# Designing a minibinder against Salmonella SapB

The target is the peptide transport system permease protein SapB from Salmonella enterica I.

Target sequence: MGYKASAMGKWSTAIGSYSQSTGDSSLALGVKSVSAGDRAIAMGASSSASGSYSMAMGVYANSSGAKSVALGYKSVASGATSSALGYQATASGDDSAAFGNGAKAIGTNSVALGSGSVAQEDNSVAVGNSTTQRQITYVAKGDIAPLRGRHRHLQ

Starting binder: DEALRRVIEILKELNELVNSGNLDLETFSPVREEVDELKAEYPDYPHVHTLVEAMDQVEVVLRMAASQ

This is the structural model for those sequences.
Amino acid sequence: MGYKASAMGKWSTAIGSYSQSTGDSSLALGVKSVSAGDRAIAMGASSSASGSYSMAMGVYANSSGAKSVALGYKSVASGATSSALGYQATASGDDSAAFGNGAKAIGTNSVALGSGSVAQEDNSVAVGNSTTQRQITYVAKGDIAPLRGRHRHLQ
Amino acid sequence: DEALRRVIEILKELNELVNSGNLDLETFSPVREEVDELKAEYPDYPHVHTLVEAMDQVEVVLRMAASQ
């Protein structure tokens, strides 16, 4: 425990000065950490896990989406079932994933991989942004998308 | 208690990997093994359930990154 630590949820644990664990079965570890979601885990100074079953780890990490995971300094996972992994990574789309320093997964079911990558479109994978582009290697060629782009458009 | 202590230790290990930029499938594997052991010993502990689901999500992302 710490000075003004508050464990108010049933079976909750708050450790660290000014930490607050208000969700049931929630865990808040670190100075000013807040775990308000039921079964949420917040670890790190000023971290916040307000989504039910969410996990926020890192100074100022924020997991507000249900079942979201935010790992890293100032990472933000606000989409339901979203994952933001890395320094200032952001996953705001539902079912989205951002991995890398400053990666942003905005679209629903989108994935941003690599530093600075931005996945704005739903159901997309981005490995770069408008100014930083990356090659993808060792990908087997497939015919998965010929009907949408090639056949309809060319005819 | 013992389950809480182990959860905290696992979280500290993961935090170090994230902060150092050292998180990949190889460095994640020991963390995942520890979480799986904890799940086997404390299957109904809520923090363990949350941790397991979070590790599932992390592993998916790391596997996607490794294929690139």
């Amino acid at each position: 425990m710490g000075y003004k630590a508050s464990a108010m949820g049933k079976w909750s644990t708050a450790i660290g000065s000014y930490s607050q664990s208000t969700g049931d079965s929630s865990l808040a570890l670190g100075v000013k950490s807040v775990s308000a979601g039921d079964r949420a885990i917040a670890m790190g100074a000023s971290s916040s896990a307000s989504g039910s079953y969410s996990m926020a780890m890192g100074v100022y990490a924020n997991s507000s989406g249900a079942k979201s995971v935010a790992l890293g300094y100032k990472s933000v996972a606000s989409g339901a079932t979203s994952s933001a992994l890395g320094y200032q990574a952001t996953a705001s789309g539902d079912d989205s994933a951002a991995f890398g320093n400053g990666a942003k997964a905005i679209g629903t079911n989108s994935v941003a991989l690599g530093s600075g990558s931005v996945a704005q479109e739903d159901n997309s994978v981005a490995v770069g942004n408008s100014t930083t582009q990356r090659q993808i290697t060792y990908v087997a060629k497939g015919d998965i998308a010929p009907l949408r782009g090639r056949h309809r458009h060319l005819q | 208690d013992e389950a809480l202590r182990r959860v905290i230790e696992i979280l500290k290990e993961l935090n170090e990997l994230v902060n150092s930029g050292n998180l990949d499938l190889e460095t994640f594997s020991p963390v995942r093994e520890e979480v799986d052991e904890l799940k086997a010993e404390y299957p109904d502990y809520p923090h363990v359930h949350t941790l397991v689901e979070a590790m599932d999500q992390v592993e998916v992302v790391l596997r996607m990154a490794a294929s690139q």

All structures and outcomes described here are computed predictions, unverified by experiment.

## Trial 1

Q: The starting binder is the first parent. Its Lys12 rests on target Met43, its Thr50 touches target Ile41 and hydrogen-bonds to the Arg39 backbone, and its Ala65 meets target Phe99. What does K12E/T50I/A65M do?

A: It is predicted to be strongly deleterious, and no reliable pose emerges. Isoleucine cannot make threonine's hydrogen bond, which may matter, but any of the three changes could be responsible.

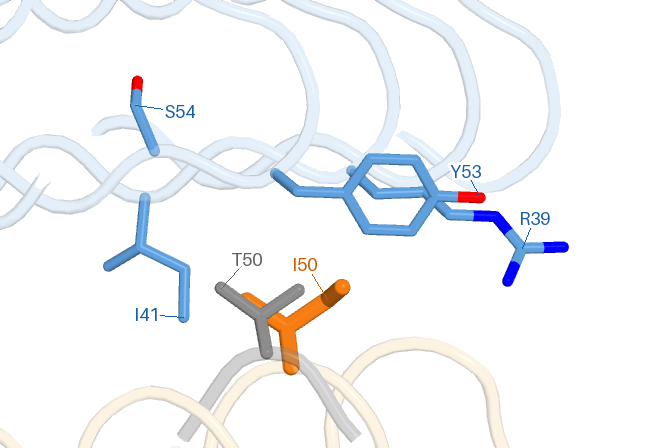
T50I near target Arg39 and Ile41, with the old side chain gray, the new one orange and target residues blue. These views use one predicted model apiece and draw its polar contacts as dashes; the description keeps to bonds found in a majority of the models.

## Trial 2

Q: In binder helix 3, Ala54 lies against target Met55, while Gln57 touches target Val69 and hydrogen-bonds to Ser83 and the Ser82 backbone. How does A54F/Q57Y fare?

A: It is far inferior by the score, and its placement is uncertain. Two aromatic rings may be too bulky where the helix meets the target's strands.

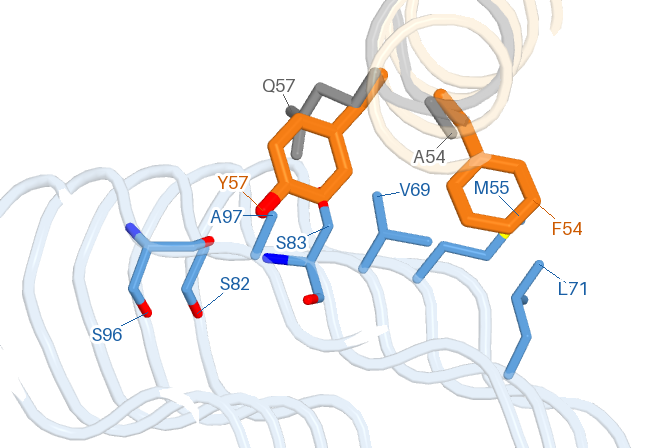
A54F/Q57Y laid onto the parent's pose, near target Met55, Val69, Ser82 and Ser83.

## Trial 3

Q: Binder Leu11 contacts target Met43 and Met55, and binder Val61 contacts target Leu85 and Phe99. What follows from L11A/V61I?

A: The pair is predicted to be deleterious. Ile61 adds target Ser83 and Ala97, and Ala11 trades target Met55 for Met57, but binder Lys12 and Asn15 lose their methionine contacts. Looser packing along helix 1 probably outweighs any gain.

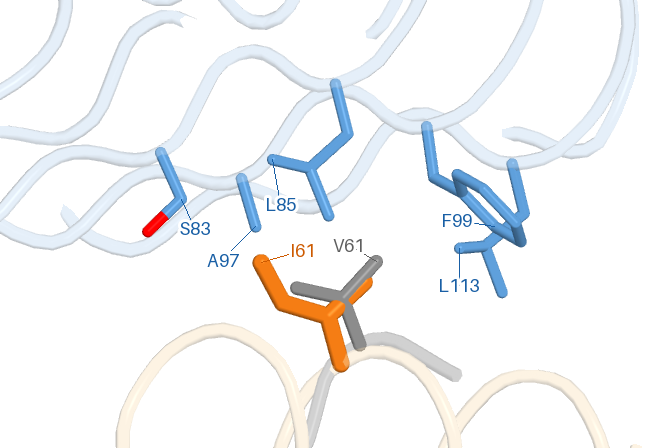
V61I among target Ser83, Leu85, Ala97 and Phe99.

## Trial 4

Q: Binder Ala54 and Val58 sit against target Met55 and Leu85, respectively. How does A54S/V58W compare with the parent?

A: By the score it is much inferior, with no dependable pose. Tryptophan may overfill the space, and serine brings a hydroxyl to a nonpolar surface.

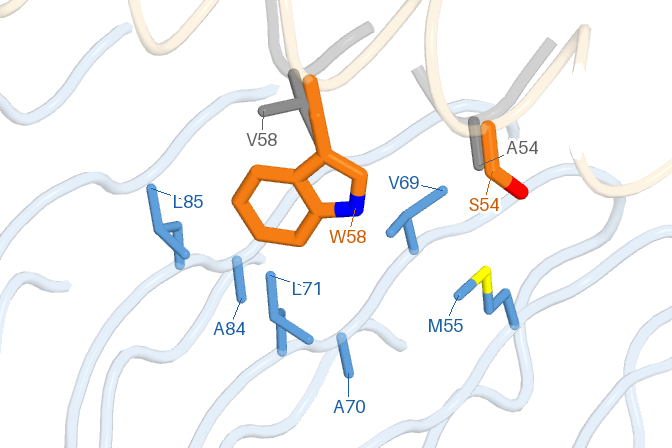
A54S/V58W beside target Met55, Leu71 and Leu85.

## Trial 5

Q: Binder His49 and Glu53 only graze target Tyr53 and Lys67, while binder Val58 rests on target Leu85. What is expected of H49N/E53D/V58F?

A: A strongly deleterious effect is predicted, and the binder cannot be placed confidently. As in trial 4, a ring at position 58 may crowd the interface, though that change is not isolated.

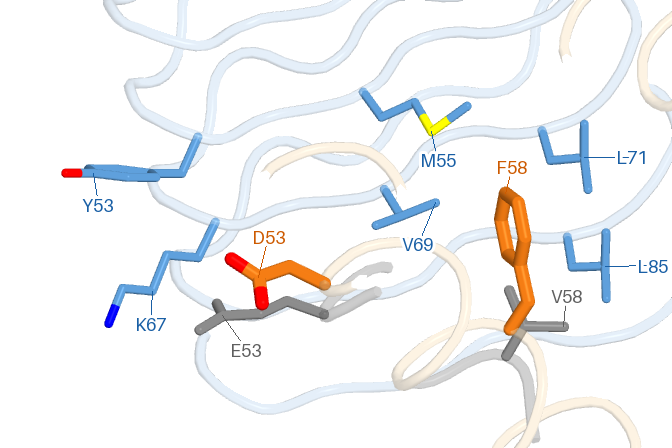
E53D/V58F near target Tyr53, Lys67 and Leu85.

## Trial 6

Q: Binder Thr50 hydrogen-bonds to the backbone of target Arg39, and binder Met64 lies on target Val111 and Leu113. What happens with T50Y/M64W?

A: The variant is far inferior by the score and has no settled pose. Tyrosine probably cannot put its hydroxyl where threonine does, and either ring could obstruct packing.

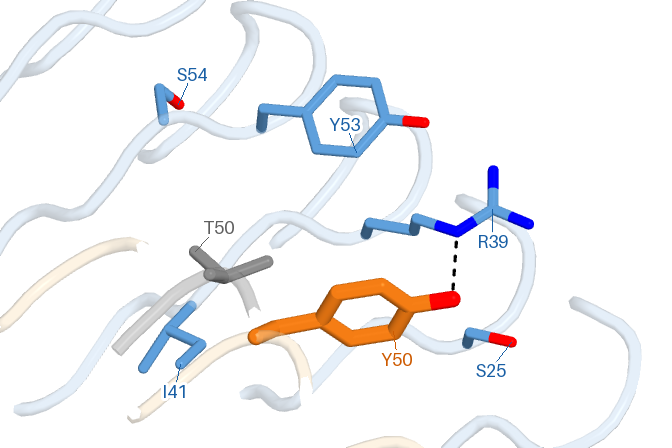
T50Y near target Ser25, Arg39 and Ile41.

## Trial 7

Q: Binder Leu23, in a loop, brushes target Phe99, and binder Leu51, in helix 3, brushes target Met55. What does L23R/L51D do?

A: It is predicted to be highly deleterious, leaving the pose unresolved. Such light contacts explain little; the leucines may instead support the binder's own fold, where burying a charge is costly.

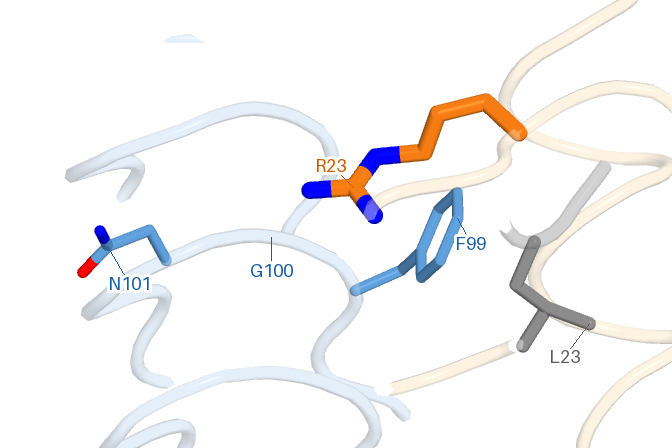
L23R laid onto the parent's pose, near target Phe99, Gly100 and Asn101.

## Trial 8

Q: Binder Thr50 hydrogen-bonds to target Arg39, and binder Gln57 to target Ser82 and Ser83. How does T50D/Q57K fare?

A: The score marks it as far inferior, and no trustworthy pose appears. Both sites may prefer neutral polar groups, which shed water more easily than charged ones.

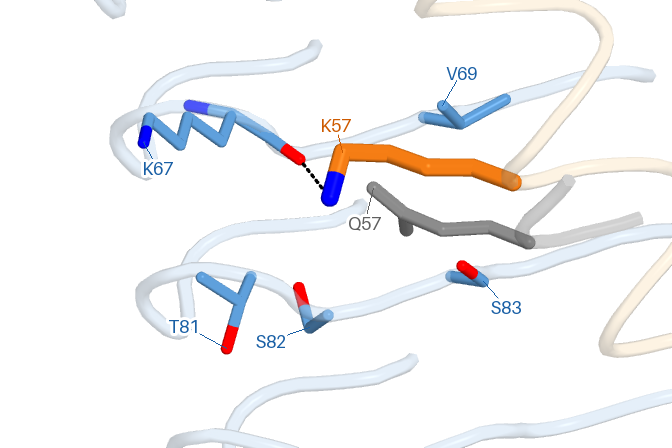
Q57K near target Lys67, Val69, Ser82 and Ser83.

## Trial 9

Q: Binder Met55 skims the target's own Met55, while binder Gln57 engages target Val69, Ser82 and Ser83. What comes of M55L/Q57A?

A: It is predicted to be deleterious. Leu55 makes no lasting contact, Ala57 only grazes target Val69 and Ser83, and binder Leu11 moves from target Met55 to Ile41. Losing glutamine's hydrogen bonds is a plausible cause.

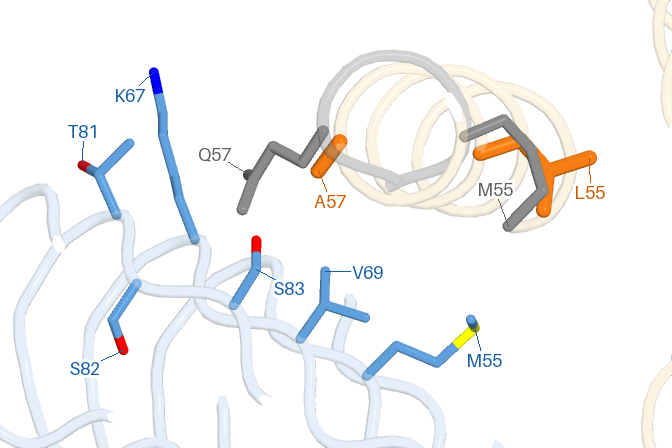
M55L/Q57A with target Met55, Val69 and Ser83.

## Trial 10

Q: Binder Leu62 leans on target Phe99, whereas binder Ser67 has no regular partner. What is the effect of L62A/S67G?

A: The result is inferior by the score. Neither new residue holds a target contact, and binder Leu11 again swaps target Met55 for Ile41. Reduced packing on Phe99 may be responsible, or glycine may fray the helix end.

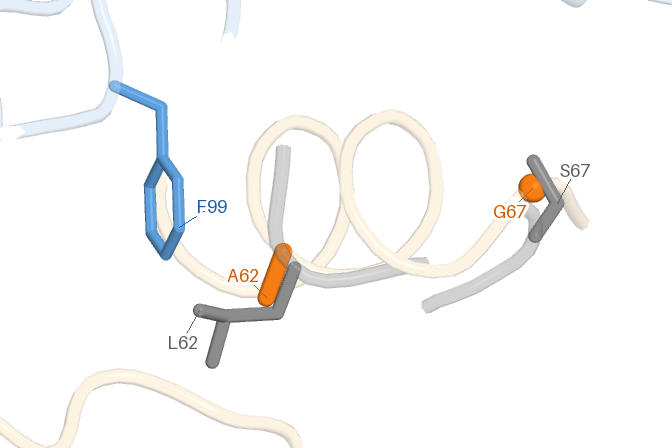
L62A/S67G with target Phe99.

## Trial 11

Q: Binder Asn15 touches target Met57. Binder His47 contacts target Ser26 and Leu27 and hydrogen-bonds to the Ser25 backbone. How does N15M/H47R fare?

A: It is predicted to be beneficial and becomes the parent. In a shifted pose, Met15 spans target Met43, Met57 and Gly58. Arg47 lies on target Trp11 and hydrogen-bonds to Thr13 and the backbones of Trp11 and Ser12.

Binder Tyr45 also gains Trp11. Binder Leu4 moves from target Leu27 to Thr13, binder Leu11 moves from target Met55 to Ile41, and binder Ile8 leaves target Leu29. Methionine likely suits the nonpolar patch, while arginine's length reaches new acceptors, but their contributions cannot be separated.

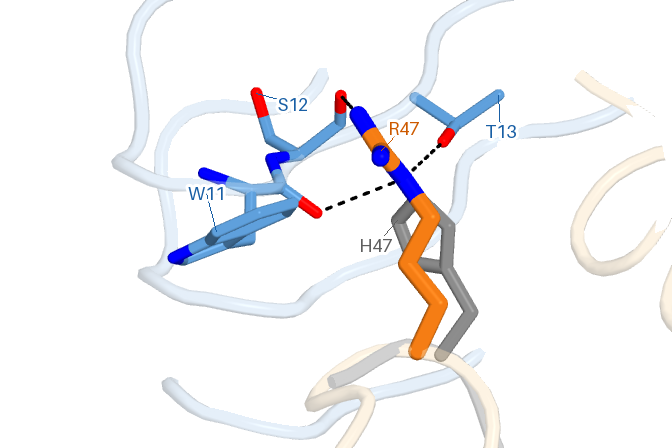
H47R with target Trp11, Ser12 and Thr13, the old binder laid onto the new pose.

## Trial 12

Q: Binder Lys12 rests on target Met43, binder Val35 in helix 2 has no stable target contact, and binder His49 now grazes target Arg39. What does K12E/V35A/H49D do?

A: It is superior by the score, and all three changes carry forward. Their contacts stay the same, while binder Met55 loses its packing on target Met55, so contacts do not explain the gain. Attraction between Asp49 and Arg39 might help. K12E now looks a less likely culprit in trial 1.

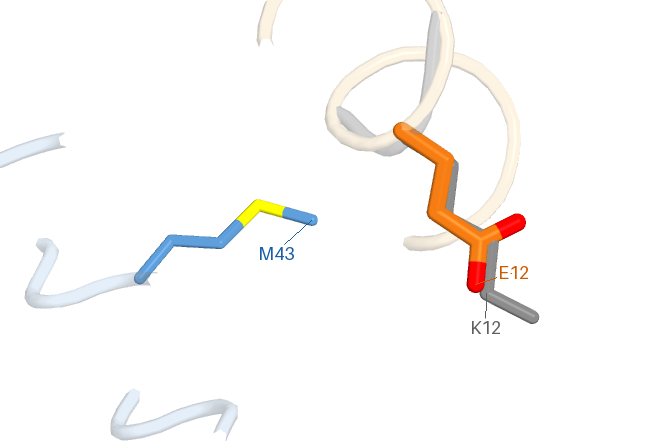
K12E beside target Met43.

## Trial 13

Q: Binder Met15 covers target Met43, Met57 and Gly58, and binder Ala65 meets target Phe99. What follows from M15G/A65W?

A: The prediction is strongly deleterious. Trp65 adds target Leu113, but Gly15 scarcely reaches the methionines, and binder Leu11 loses Met43. Target Phe99 gains binder Val61 and loses binder Gln68. Glycine probably leaves a gap and weakens helix 1, although tryptophan may share the blame.

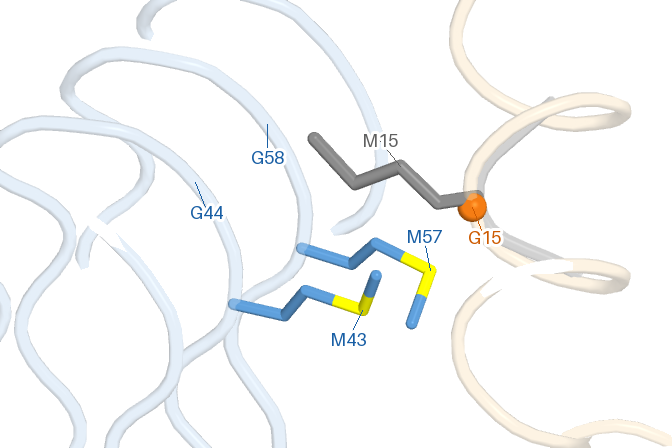
M15G near target Met43, Met57 and Gly58.

## Trial 14

Q: Binder Leu14 contacts target Met57, and binder Ala65 contacts target Phe99. How does L14T/A65F compare with the parent?

A: It is inferior by the score. Thr14 keeps Met57, Phe65 adds target Leu113, and binder Ala54 gains target Met55, but binder Gln68 loses Phe99. The ring may displace Gln68, or threonine may suit the nonpolar patch less well than leucine.

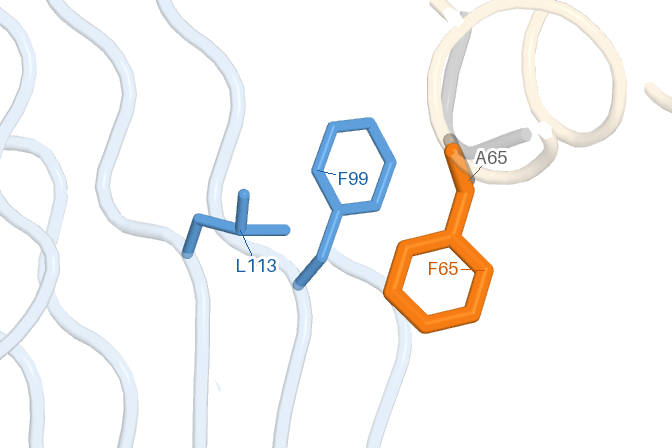
A65F with target Phe99 and Leu113.

## Trial 15

Q: Binder Val18 sits on target Met57 and Leu71, while binder Asp49 lightly touches target Arg39. What is expected of V18Y/D49W?

A: It is predicted to be highly deleterious despite new contacts. Tyr18 touches target Leu71, Gly72 and Leu85 and hydrogen-bonds to the Leu71 backbone, and Trp49 lies against Arg39. Binder Met15 loses target Gly58, so added bulk may disturb neighboring packing; removing the negative charge could also hurt.

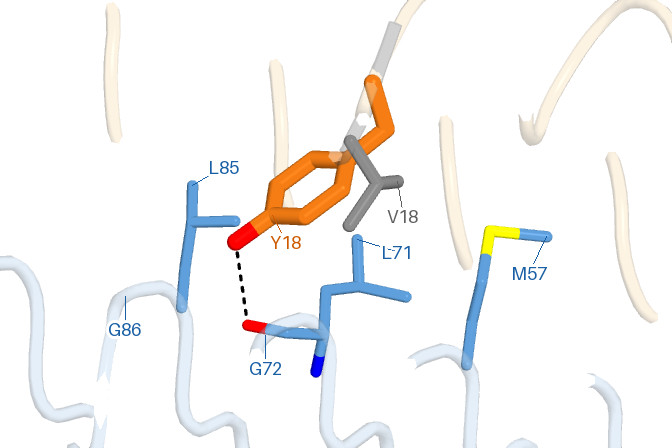
V18Y among target Met57, Leu71, Gly72 and Leu85.

## Trial 16

Q: Binder Val7 just reaches target Leu27, and binder Ala54 skims target Ile41 and Met55. What happens with V7I/A54T?

A: The variant is far inferior by the score, with no reliable placement. Both changes add only a little volume, which suggests tight space at the interface or within the binder. Threonine also favors helices less than alanine does.

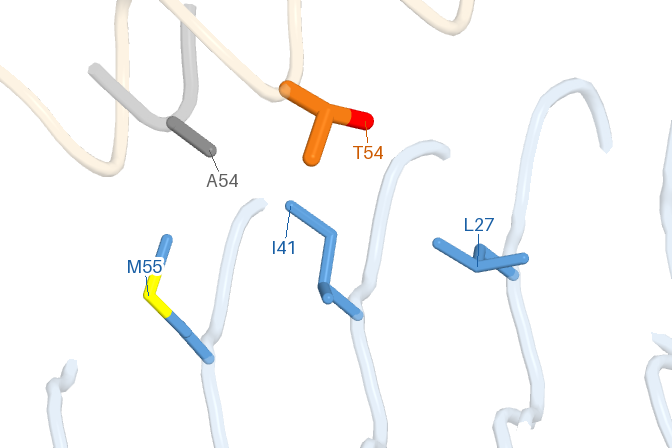
A54T near target Leu27, Ile41 and Met55.

## Trial 17

Q: Neither Arg32 in binder helix 2 nor Val60 in helix 3 touches the target consistently. What does R32K/V60A do?

A: The pair is predicted to be beneficial and is kept in the new parent. Neither new residue holds a target contact, but binder Val58 gains target Leu71 and binder Val61 gains target Phe99. The effect is presumably indirect, perhaps a small settling of helix 3.

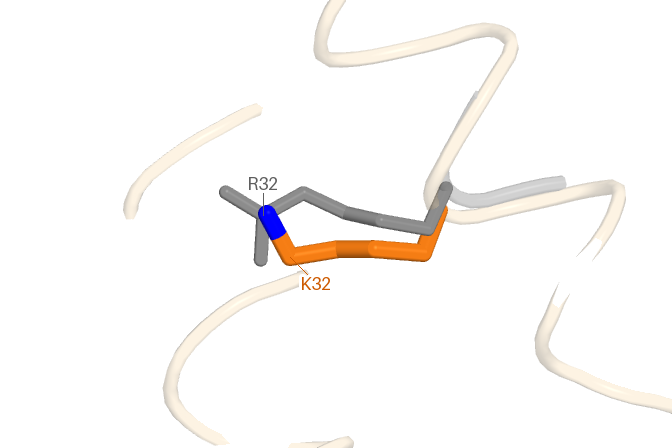
R32K, with no target residue near enough to be drawn.

## Trial 18

Q: Binder Tyr45, in a loop, rests on target Trp11; binder Ala54 grazes target Ile41 and Met55; and binder Ala65 meets target Phe99. How does Y45E/A54L/A65V fare?

A: By the score it is much inferior. Glu45 loses Trp11, Val65 keeps Phe99, and Leu54 presses on target Ile41, Tyr53, Ser54 and Met55. Binder Arg47 loses its bond to target Ser12, and binder Val58 leaves target Met55 and Leu71. Leucine may wedge helix 3 away, while losing tyrosine may loosen the Trp11 site.

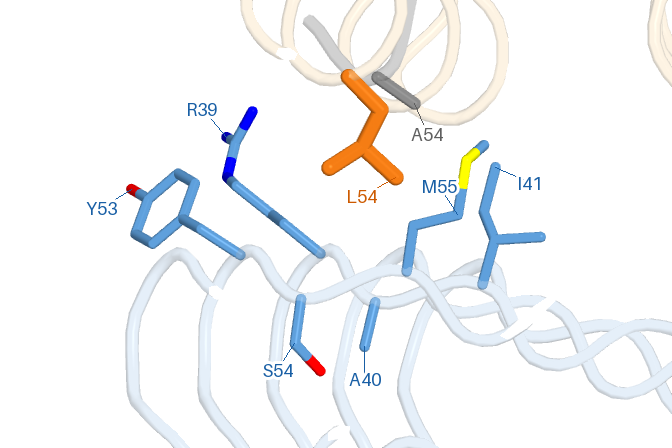
A54L among target Ile41, Tyr53, Ser54 and Met55.

## The final design

The best design comes from trial 17 and carries K12E/N15M/R32K/V35A/H47R/H49D/V60A. It is far superior to the start by the score, and its interface is predicted with confidence.

Final binder: DEALRRVIEILEELMELVNSGNLDLETFSPVKEEADELKAEYPDYPRVDTLVEAMDQVEAVLRMAASQ

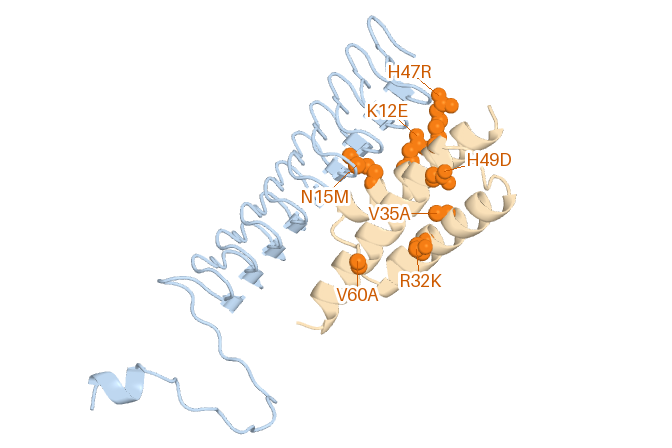
The final complex, with the target pale blue, the binder pale orange and side chains that differ from the start as orange spheres.

## What this target wants from a binder

The predictions favor medium-sized nonpolar side chains over the target's hydrophobic strands. In binder helix 1, Leu11, Leu14, Met15 and Val18 cover target Ile41, Met43, Met57 and Leu71. In helix 3, Val58 meets target Met55 and Leu71, while binder Val61, Met64 and Ala65, followed by Gln68, gather around target Phe99.

They also favor polar groups that reach the target's backbone. Binder Arg47 bonds to target Trp11 and Ser12, with binder Tyr45 and Pro46 packed against that tryptophan. Neutral Thr50 and Gln57 bond, in the final pose, to target Ser25 and to target Tyr53 and Lys67, respectively. Binder Glu53 adds a salt bridge to target Arg39.

The predictions disfavor designs with anything larger than alanine at binder position 54 or 65, aromatic rings at 18 or 58, replacements for Thr50 or Gln57, charges at 23 and 51, or trimmed side chains at 11, 15 or 62. Every change is tested alongside others, so these preferences are inferences. Bulk added merely for more contact is best avoided, since several variants gain contacts and are still inferior by the score.